# Antibody substitutions at the C-terminus of an EexN family lipoprotein

The binder, an antibody Fv, covers the last helix and short C-terminal tail of an EexN family lipoprotein from Hyphomicrobiales. This surface mixes hydrophobic and charged side chains with exposed backbone.

Target sequence: MRTLTTIVMLAIGLAGCSEATPPERIYTVDELVADQALVADQIAKCRNDPGALRNTPNCVNAEAADGKSRLERMRKALEG

Starting design: VH: QITLKESGPTLVKPTQTLTLTCTVSGFSLTMFGVHWIRQPPGKALEWLGVIDIDGNAVYNAAFMSRLTITKDNSKNQVVLTMNNMDPVDTATYYCARYKLKGPLEVYWGQGTLVTVSS VL: DIQMTQSPSSLSASVGDRVTITCKASQDVFNKVAWYQQKPGKAPKLLIYDASSRHTGVPDRFSGSGYGTDFTFTISSLQPEDIATYFCQQLFDFPWTFGQGTKLEIK

Structure prediction before any mutation:
């Protein structure tokens, strides 16, 4: 009985998400570091709606990737 | 002993291309990047860009349409090229080497004044 | 780009006075701020790095403080040789940006 109720609730939840926008997959920090266009897109989305998005996995990962890319760029510019 | 020295023309006409050479000594261009920074008379310093240890440049977006930074590791030379010079580009141009690992160290060239005038 | 807004633009003080100069960053730069002294016709000389650390050989009367967006540079007892322009730099992200400077004169 709990298993059937859980399946029904998951299905309802997924249907609600697909009506608004397709859910994005979770990008890793390493994937975002490798794709500057993707990180710029994710950062723009996050900062346009910070109340809803700031703590989501993709926004947390995008901000981390942005910081990591900045530090590596600095490292190469300043010393090997 | 670490030194940097800028060389090139001190007078440039409007629309001409500026080429400056930074000659470095006491460190390798494969181990440190070199920055270009300018100062218009009586105004703030402006960071133009850097060439990194791999030979890739990062530019200030305000200048990147007309700015090129290149280097020759074996000659210890970093070259700044700036197209379409205007009187507002009159400034002292510096090259500098920064070290951020540990206590900050920065070495500046003596600077060269470039005047852009008819 | 990160703006560094420095104040005041000029300052006149007497020998022995305490002098305070401020820089405000337009976004968080953590402690990645340096302070420089520049005398006419010379390249800048580093005084303070990481907001509060004195560079080697810099007299104790020079100090810095701050974190995040608000930074202060202080000369505790002004000396005649301190006539110069002083400015901050953020080193957190490219493009690196500088305060416009404070011209310090001794009256």
């Amino acid at each position: 009985m709990r298993t059937l109720t859980t399946i029904v609730m998951l299905a309802i939840g997924l249907a609600g998400c697909s009506e608004a926008t397709p859910p994005e997959r979770i990008y890793t920090v390493d994937e975002l570091v490798a794709d500057q266009a993707l990180v710029a897109d994710q950062i723009a989305k996050c900062r346009n709606d910070p109340g809803a998005l700031r703590n989501t996995p993709n926004c947390v990962n995008a901000e981390a990737a942005d910081g990591k890319s900045r530090l590596e760029r600095m490292r190469k510019a300043l010393e090997g | 002993q670490i030194t940097l020295k800028e060389s090139g023309p001190t007078l440039v006409k409007p629309t001409q291309t500026l080429t400056l050479t930074c000659t470095v000594s006491g460190f390798s261009l494969t181990m440190f990047g070199v920055h270009w920074i300018r100062q218009p008379p009586g105004k703030a310093l402006e960071w133009l860009g850097v060439i990194d240890i791999d030979g890739n440049a990062v530019y200030n977006a305000a200048f990147m349409s007309r700015l090129t930074i290149t280097k020759d590791n074996s000659k210890n030379q970093v070259v700044l090229t700036m197209n379409n010079m205007d009187p507002v580009d009159t400034a002292t141009y510096y090259c500098a080497r920064y070290k951020l690992k540990g206590p900050l160290e920065v070495y500046w060239g003596q600077g060269t004044l470039v005047t852009v005038s008819s | 780009d990160i703006q560094m807004t420095q104040s005041p633009s000029s300052l006149s003080a007497s020998v022995g006075d305490r002098v305070t100069i401020t820089c405000k960053a337009s976004q968080d730069v953590f402690n990645k701020v340096a302070w420089y002294q520049q005398k006419p016709g010379k390249a800048p000389k580093l005084l303070i790095y990481d907001a509060s650390s004195r560079h080697t050989g810099v007299p104790d009367r020079f100090s810095g403080s701050g974190y995040g967006t608000d930074f202060t540079f202080t000369i505790s007892s002004l000396q005649p040789e301190d006539i110069a322009t002083y400015f901050c730099q953020q080193l957190f992200d490219f493009p690196w940006t500088f305060g416009q400077g404070t011209k310090l004169e001794i009256k």

Binder residues are marked HC (heavy chain) or LC (light chain), and unmarked residues belong to the target. Numbering is sequential along each chain. All structures and effects described here come from computation, and none has been measured experimentally.

Initially, HC Met31, HC Gly33 and HC Ile53 form backbone hydrogen bonds with Gly80, Ala77 and Lys76, respectively, while the third LC loop lies along the helix from Arg70 to Leu78. Each candidate is made from, and compared with, the best design so far, called the working design.

## The HC loops at the tail and the LC along the helix

The first candidate has valine in place of HC Gly33 and isoleucine in place of HC Tyr98, and predicted binding is weaker. In the working design, the glycine bonds to the Ala77 backbone and the tyrosine rests against Leu78. The candidate cannot be placed reliably on the target. Valine may crowd the close backbone approach, but either substitution could be responsible.

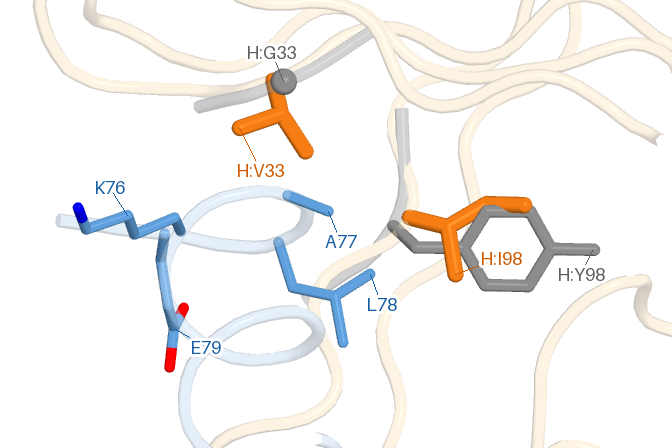
Valine in place of HC Gly33 and isoleucine in place of HC Tyr98, overlaid on the earlier pose, with old side chains gray, new ones orange and target residues Lys76 to Glu79 blue. In every panel, a dashed line is a polar contact in that particular model; a bond that most other predictions lack is treated as absent in the text.

Threonine in place of LC Asp93, with phenylalanine in place of LC Trp96, is predicted to diminish binding. The aspartate contacts Arg70 and forms a salt bridge with Arg73, while the tryptophan covers Met74 and Leu78. No dependable pose emerges, and this pair alone cannot separate the lost charge from the smaller ring.

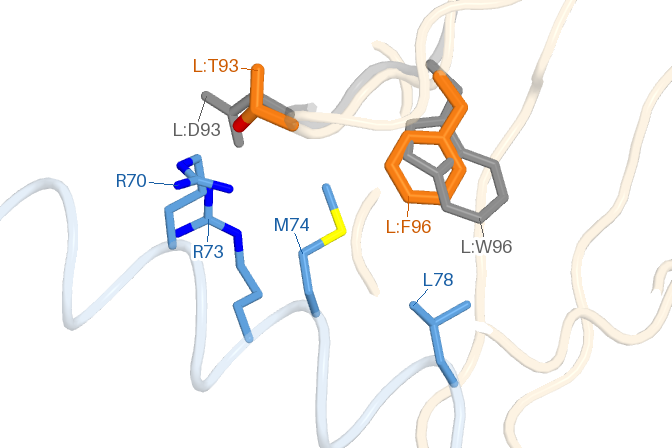
Threonine in place of LC Asp93 and phenylalanine in place of LC Trp96, overlaid on the earlier pose beside Arg70, Arg73, Met74 and Leu78.

With aspartate in place of both HC Phe32 and LC Phe92, the modelled interaction gets weaker. The original rings lie against Glu79 and Arg70, respectively. The new geometry is uncertain, but both substitutions remove packing surface, and HC Asp32 might repel Glu79.

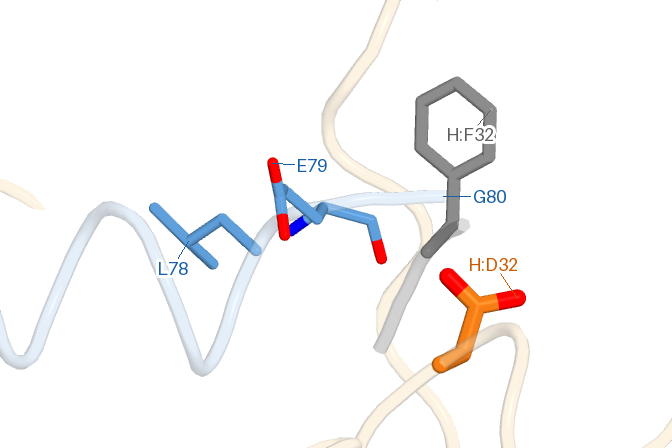
Aspartate in place of HC Phe32, with Leu78, Glu79 and Gly80.

On its own, threonine in place of LC Asp93 is predicted to boost binding greatly, and this candidate becomes the working design. The residue gives up its Arg70 contact and Arg73 salt bridge and only grazes Met74, but the pose shifts. The backbone bond of HC Gly33 and the packing of HC Val50 move from Ala77 to Leu78, HC Ile53 now bonds to the Ala77 backbone, and HC Asp52 leaves Lys76. The gain probably reflects this new register more than any threonine contact. It also implicates phenylalanine at LC position 96 in the earlier pair's decline.

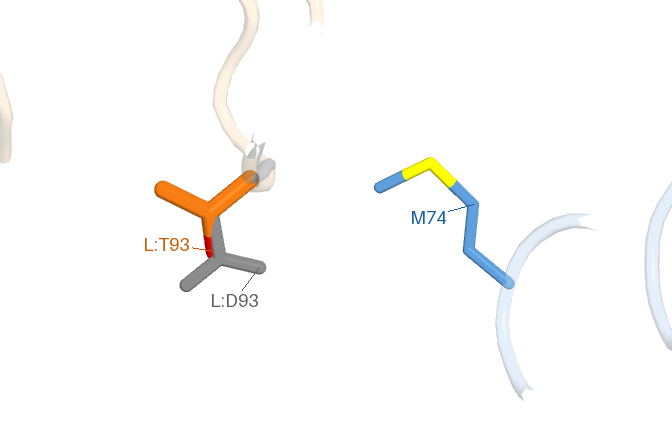
Threonine in place of LC Asp93 near Met74, with the old binder overlaid on the new pose.

Asparagine in place of LC Phe94 makes predicted binding much weaker. The phenylalanine sits against Met74 and Leu78, which lie a turn apart on the helix. No reliable pose is obtained with asparagine, whose small polar amide presumably suits this hydrophobic patch poorly.

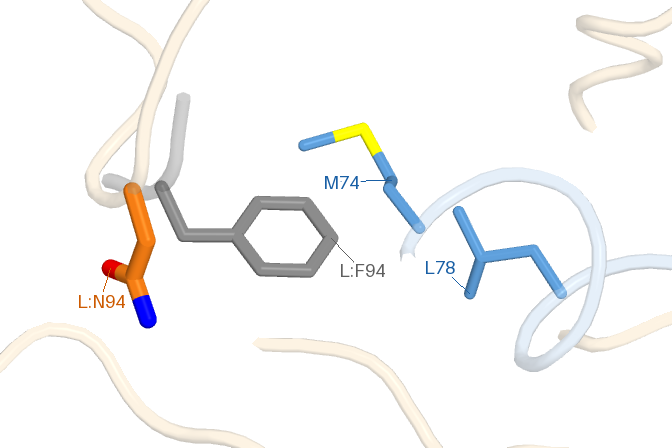
Asparagine in place of LC Phe94, overlaid on the earlier pose beside Met74 and Leu78.

## Around the end of the helix

Arginine in place of HC Leu100 is predicted to be very harmful. The leucine packs against Met74 and Arg75 and makes a backbone hydrogen bond to Glu79. The candidate's placement is unresolved, but a positive charge beside Arg75, replacing hydrophobic packing, is a plausible cause.

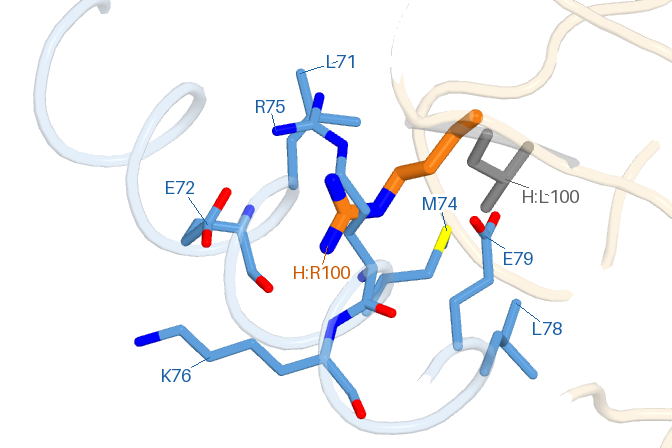
Arginine in place of HC Leu100, overlaid on the earlier pose among target residues including Met74, Arg75 and Glu79.

The next candidate carries lysine in place of HC Gly33 and glycine in place of HC Ile53, and the modelled interaction gets far weaker. The original residues bond to the backbones of Leu78 and Ala77, respectively, and the isoleucine also contacts Leu78 and Glu79. No trustworthy pose remains. Lysine may obstruct the backbone pairing, while glycine would remove packing and could loosen its loop.

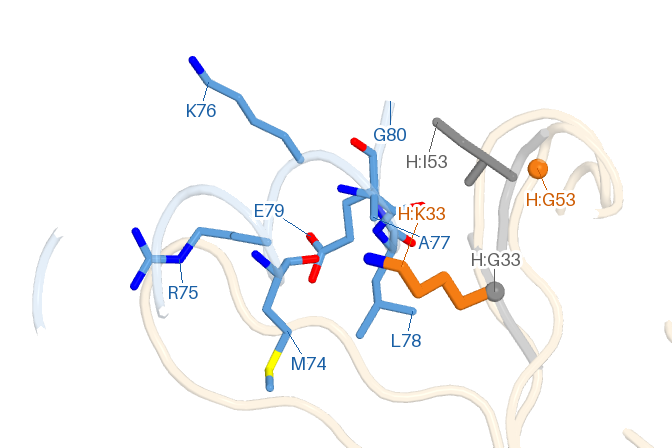
Lysine in place of HC Gly33 and glycine in place of HC Ile53, overlaid on the earlier pose along Met74 to Gly80.

Arginine in place of HC Met31, combined with histidine in place of HC Ile53, is predicted to diminish binding sharply. The binder adopts a different pose. Methionine's packing and backbone bond with Gly80 give way to arginine's packing and salt bridge with Glu79. Histidine merely brushes Arg73 and Ala77, retaining neither the isoleucine's backbone bond nor its packing. A new salt bridge apparently cannot make up for the disturbed hold on the tail.

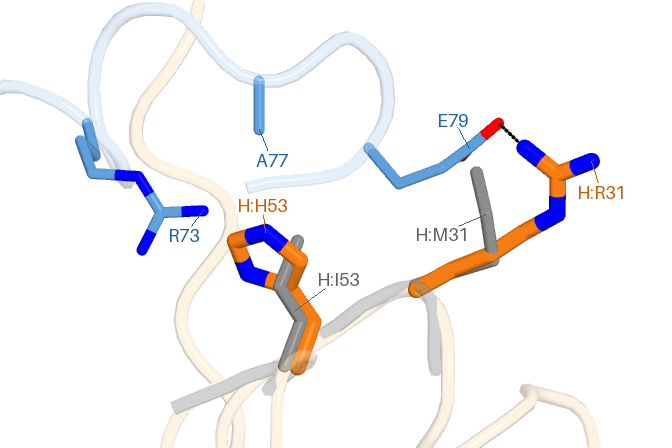
Arginine in place of HC Met31 and histidine in place of HC Ile53 near Arg73, Ala77 and Glu79, with the old binder overlaid on the new pose.

With valine in place of both HC Asp52 and LC Trp96, predicted binding is weaker. HC Val52 keeps the contact with Ala77, but LC Val96 scarcely reaches Met74, which the tryptophan covers. Leu78 meanwhile gains HC His35 as a partner and loses HC Ile53. Removal of the large ring is the likelier cause, although it is not isolated here.

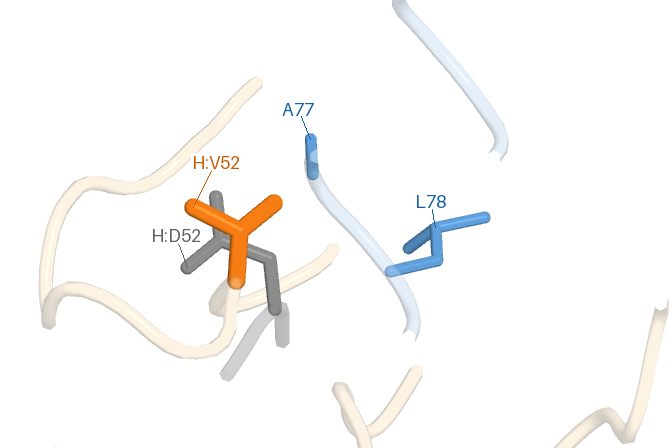
Valine in place of HC Asp52, with Ala77 and Leu78.

Arginine in place of HC Tyr98 makes the modelled interaction much weaker. The tyrosine has only a glancing contact with Glu79, and the candidate yields no credible pose, so the contacts do not explain this loss.

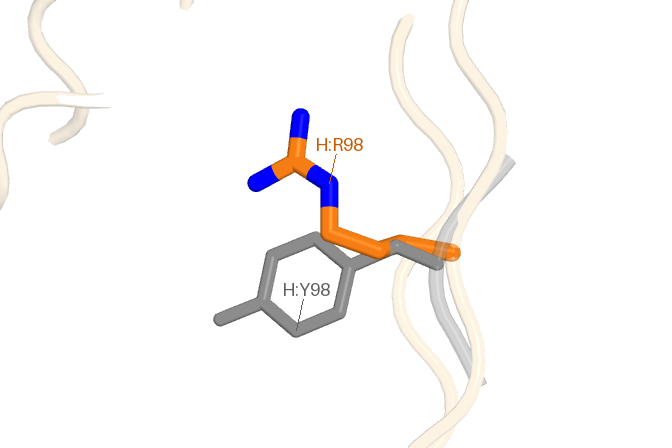
Arginine in place of HC Tyr98, overlaid on the earlier pose, with no target residue close enough to draw.

Leucine in place of HC Asp52, together with serine in place of HC Lys101, is predicted to be helpful, and both enter the working design. Leucine keeps the Ala77 contact and also reaches Leu78, which gains HC His35 and HC Leu100 as neighbours while losing HC Ile53. Serine exchanges the lysine's packing against Arg75 and Glu79 for hydrogen bonds to them, keeping the backbone bond to Glu79 but losing the bond to Gly80. Better burial of Leu78 and removal of a positive charge near Arg75 could each contribute.

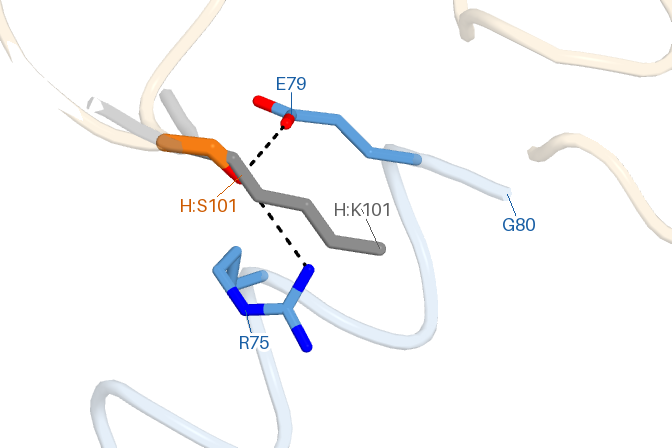
Serine in place of HC Lys101, with Arg75, Glu79 and Gly80.

## The Leu71 region and the third HC loop

Valine in place of LC Lys32 is predicted to be harmless, with binding about level, and the working design keeps lysine. Both side chains rest against Leu71, suggesting that this contact does not need a charge.

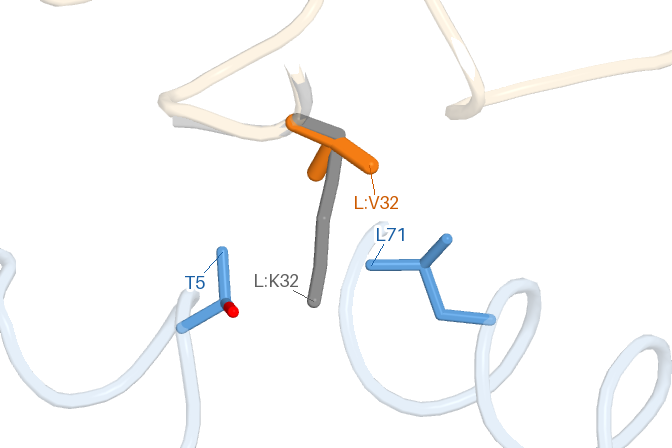
Valine in place of LC Lys32 near Thr5 and Leu71, with the old binder overlaid on the new pose.

When isoleucine in place of LC Lys32 accompanies arginine in place of HC Tyr98, predicted binding is weaker. Isoleucine still meets Leu71, and arginine, like tyrosine, only skims Glu79. Elsewhere, HC Val50 loses Leu78 and LC Phe92 loses Leu71. Given its earlier result alone, arginine is the more probable cause.

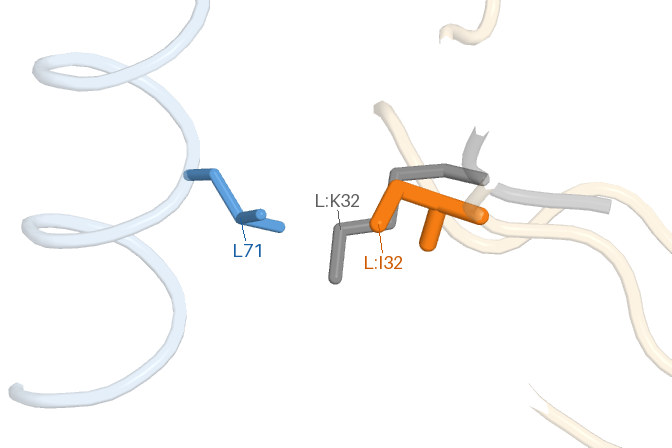
Isoleucine in place of LC Lys32, beside Leu71.

Tyrosine in place of HC Leu100, with valine in place of LC Phe92, is predicted to diminish binding greatly. Tyrosine preserves the leucine's contacts, whereas valine keeps Leu71 but no longer reaches Gly67. Although HC Ser101 gains packing against Arg75, HC His35 and HC Val50 lose Leu78, and LC Phe30 loses Ala64. The altered side-chain sizes may unsettle both ends of the interface, but their separate effects are unknown.

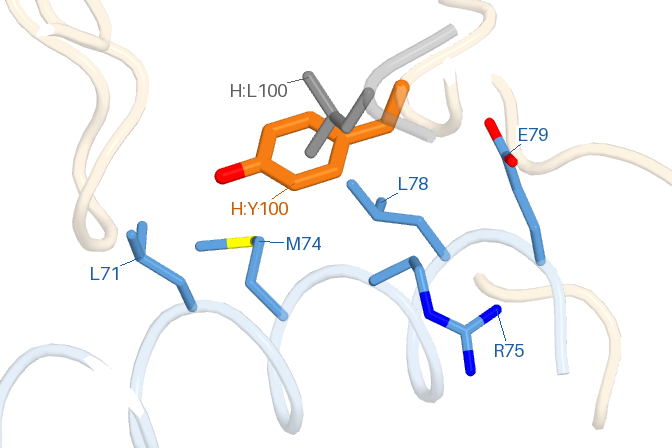
Tyrosine in place of HC Leu100, with Leu71, Met74, Arg75, Leu78 and Glu79.

Valine in place of LC Leu91 leaves the modelled interaction essentially unchanged and is not carried forward. Either residue makes only marginal contact with Leu71 and Met74, and the accompanying loss of packing between HC Leu100 and Met74 has no evident cost.

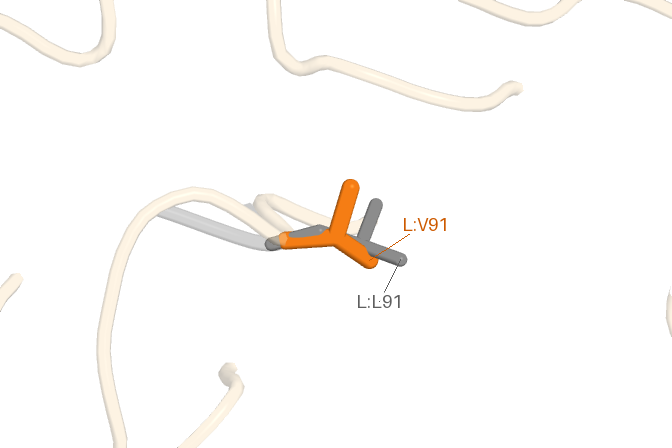
Valine in place of LC Leu91, with no target residue close enough to draw.

## The interface as a whole

The best design overall has threonine in place of LC Asp93, leucine in place of HC Asp52 and serine in place of HC Lys101. Its predicted binding is far stronger than that of the starting design, and its interface is modelled with moderate confidence.

Final design: VH: QITLKESGPTLVKPTQTLTLTCTVSGFSLTMFGVHWIRQPPGKALEWLGVILIDGNAVYNAAFMSRLTITKDNSKNQVVLTMNNMDPVDTATYYCARYKLSGPLEVYWGQGTLVTVSS VL: DIQMTQSPSSLSASVGDRVTITCKASQDVFNKVAWYQQKPGKAPKLLIYDASSRHTGVPDRFSGSGYGTDFTFTISSLQPEDIATYFCQQLFTFPWTFGQGTKLEIK

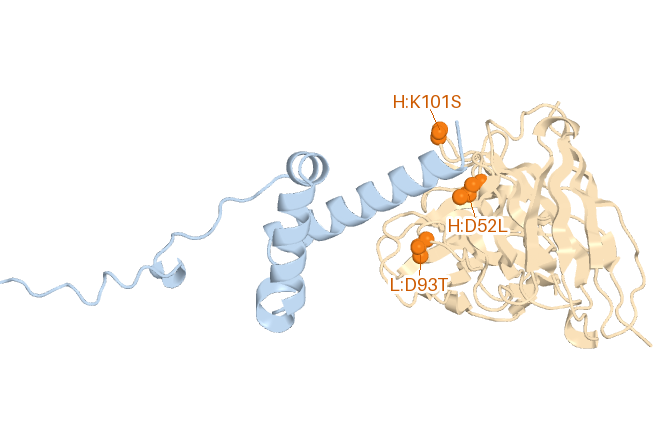
The final complex, with the target pale blue, the binder pale orange and side chains that differ from the start as orange spheres.

The predictions favor a hydrophobic enclosure for Met74 and Leu78, built from large aromatics at LC positions 94 and 96 and aliphatic side chains at HC positions 50, 52 and 100, alongside HC His35. LC Phe30 and LC Phe92 extend the packing along the helix. The target's end is held through backbone bonds from HC Met31, HC Gly33 and HC Ile53, which appear worth keeping, although they were varied only in pairs. Small, neutral polar residues are favored at LC position 93 and, less certainly, HC position 101, while LC positions 32 and 91 tolerate valine.

The predictions argue against arginine at HC positions 98 and 100, added bulk at HC position 33, and shrinking the aromatic rings that face the helix. On this surface, they appear to favor hydrophobic packing and backbone pairing over individual salt bridges.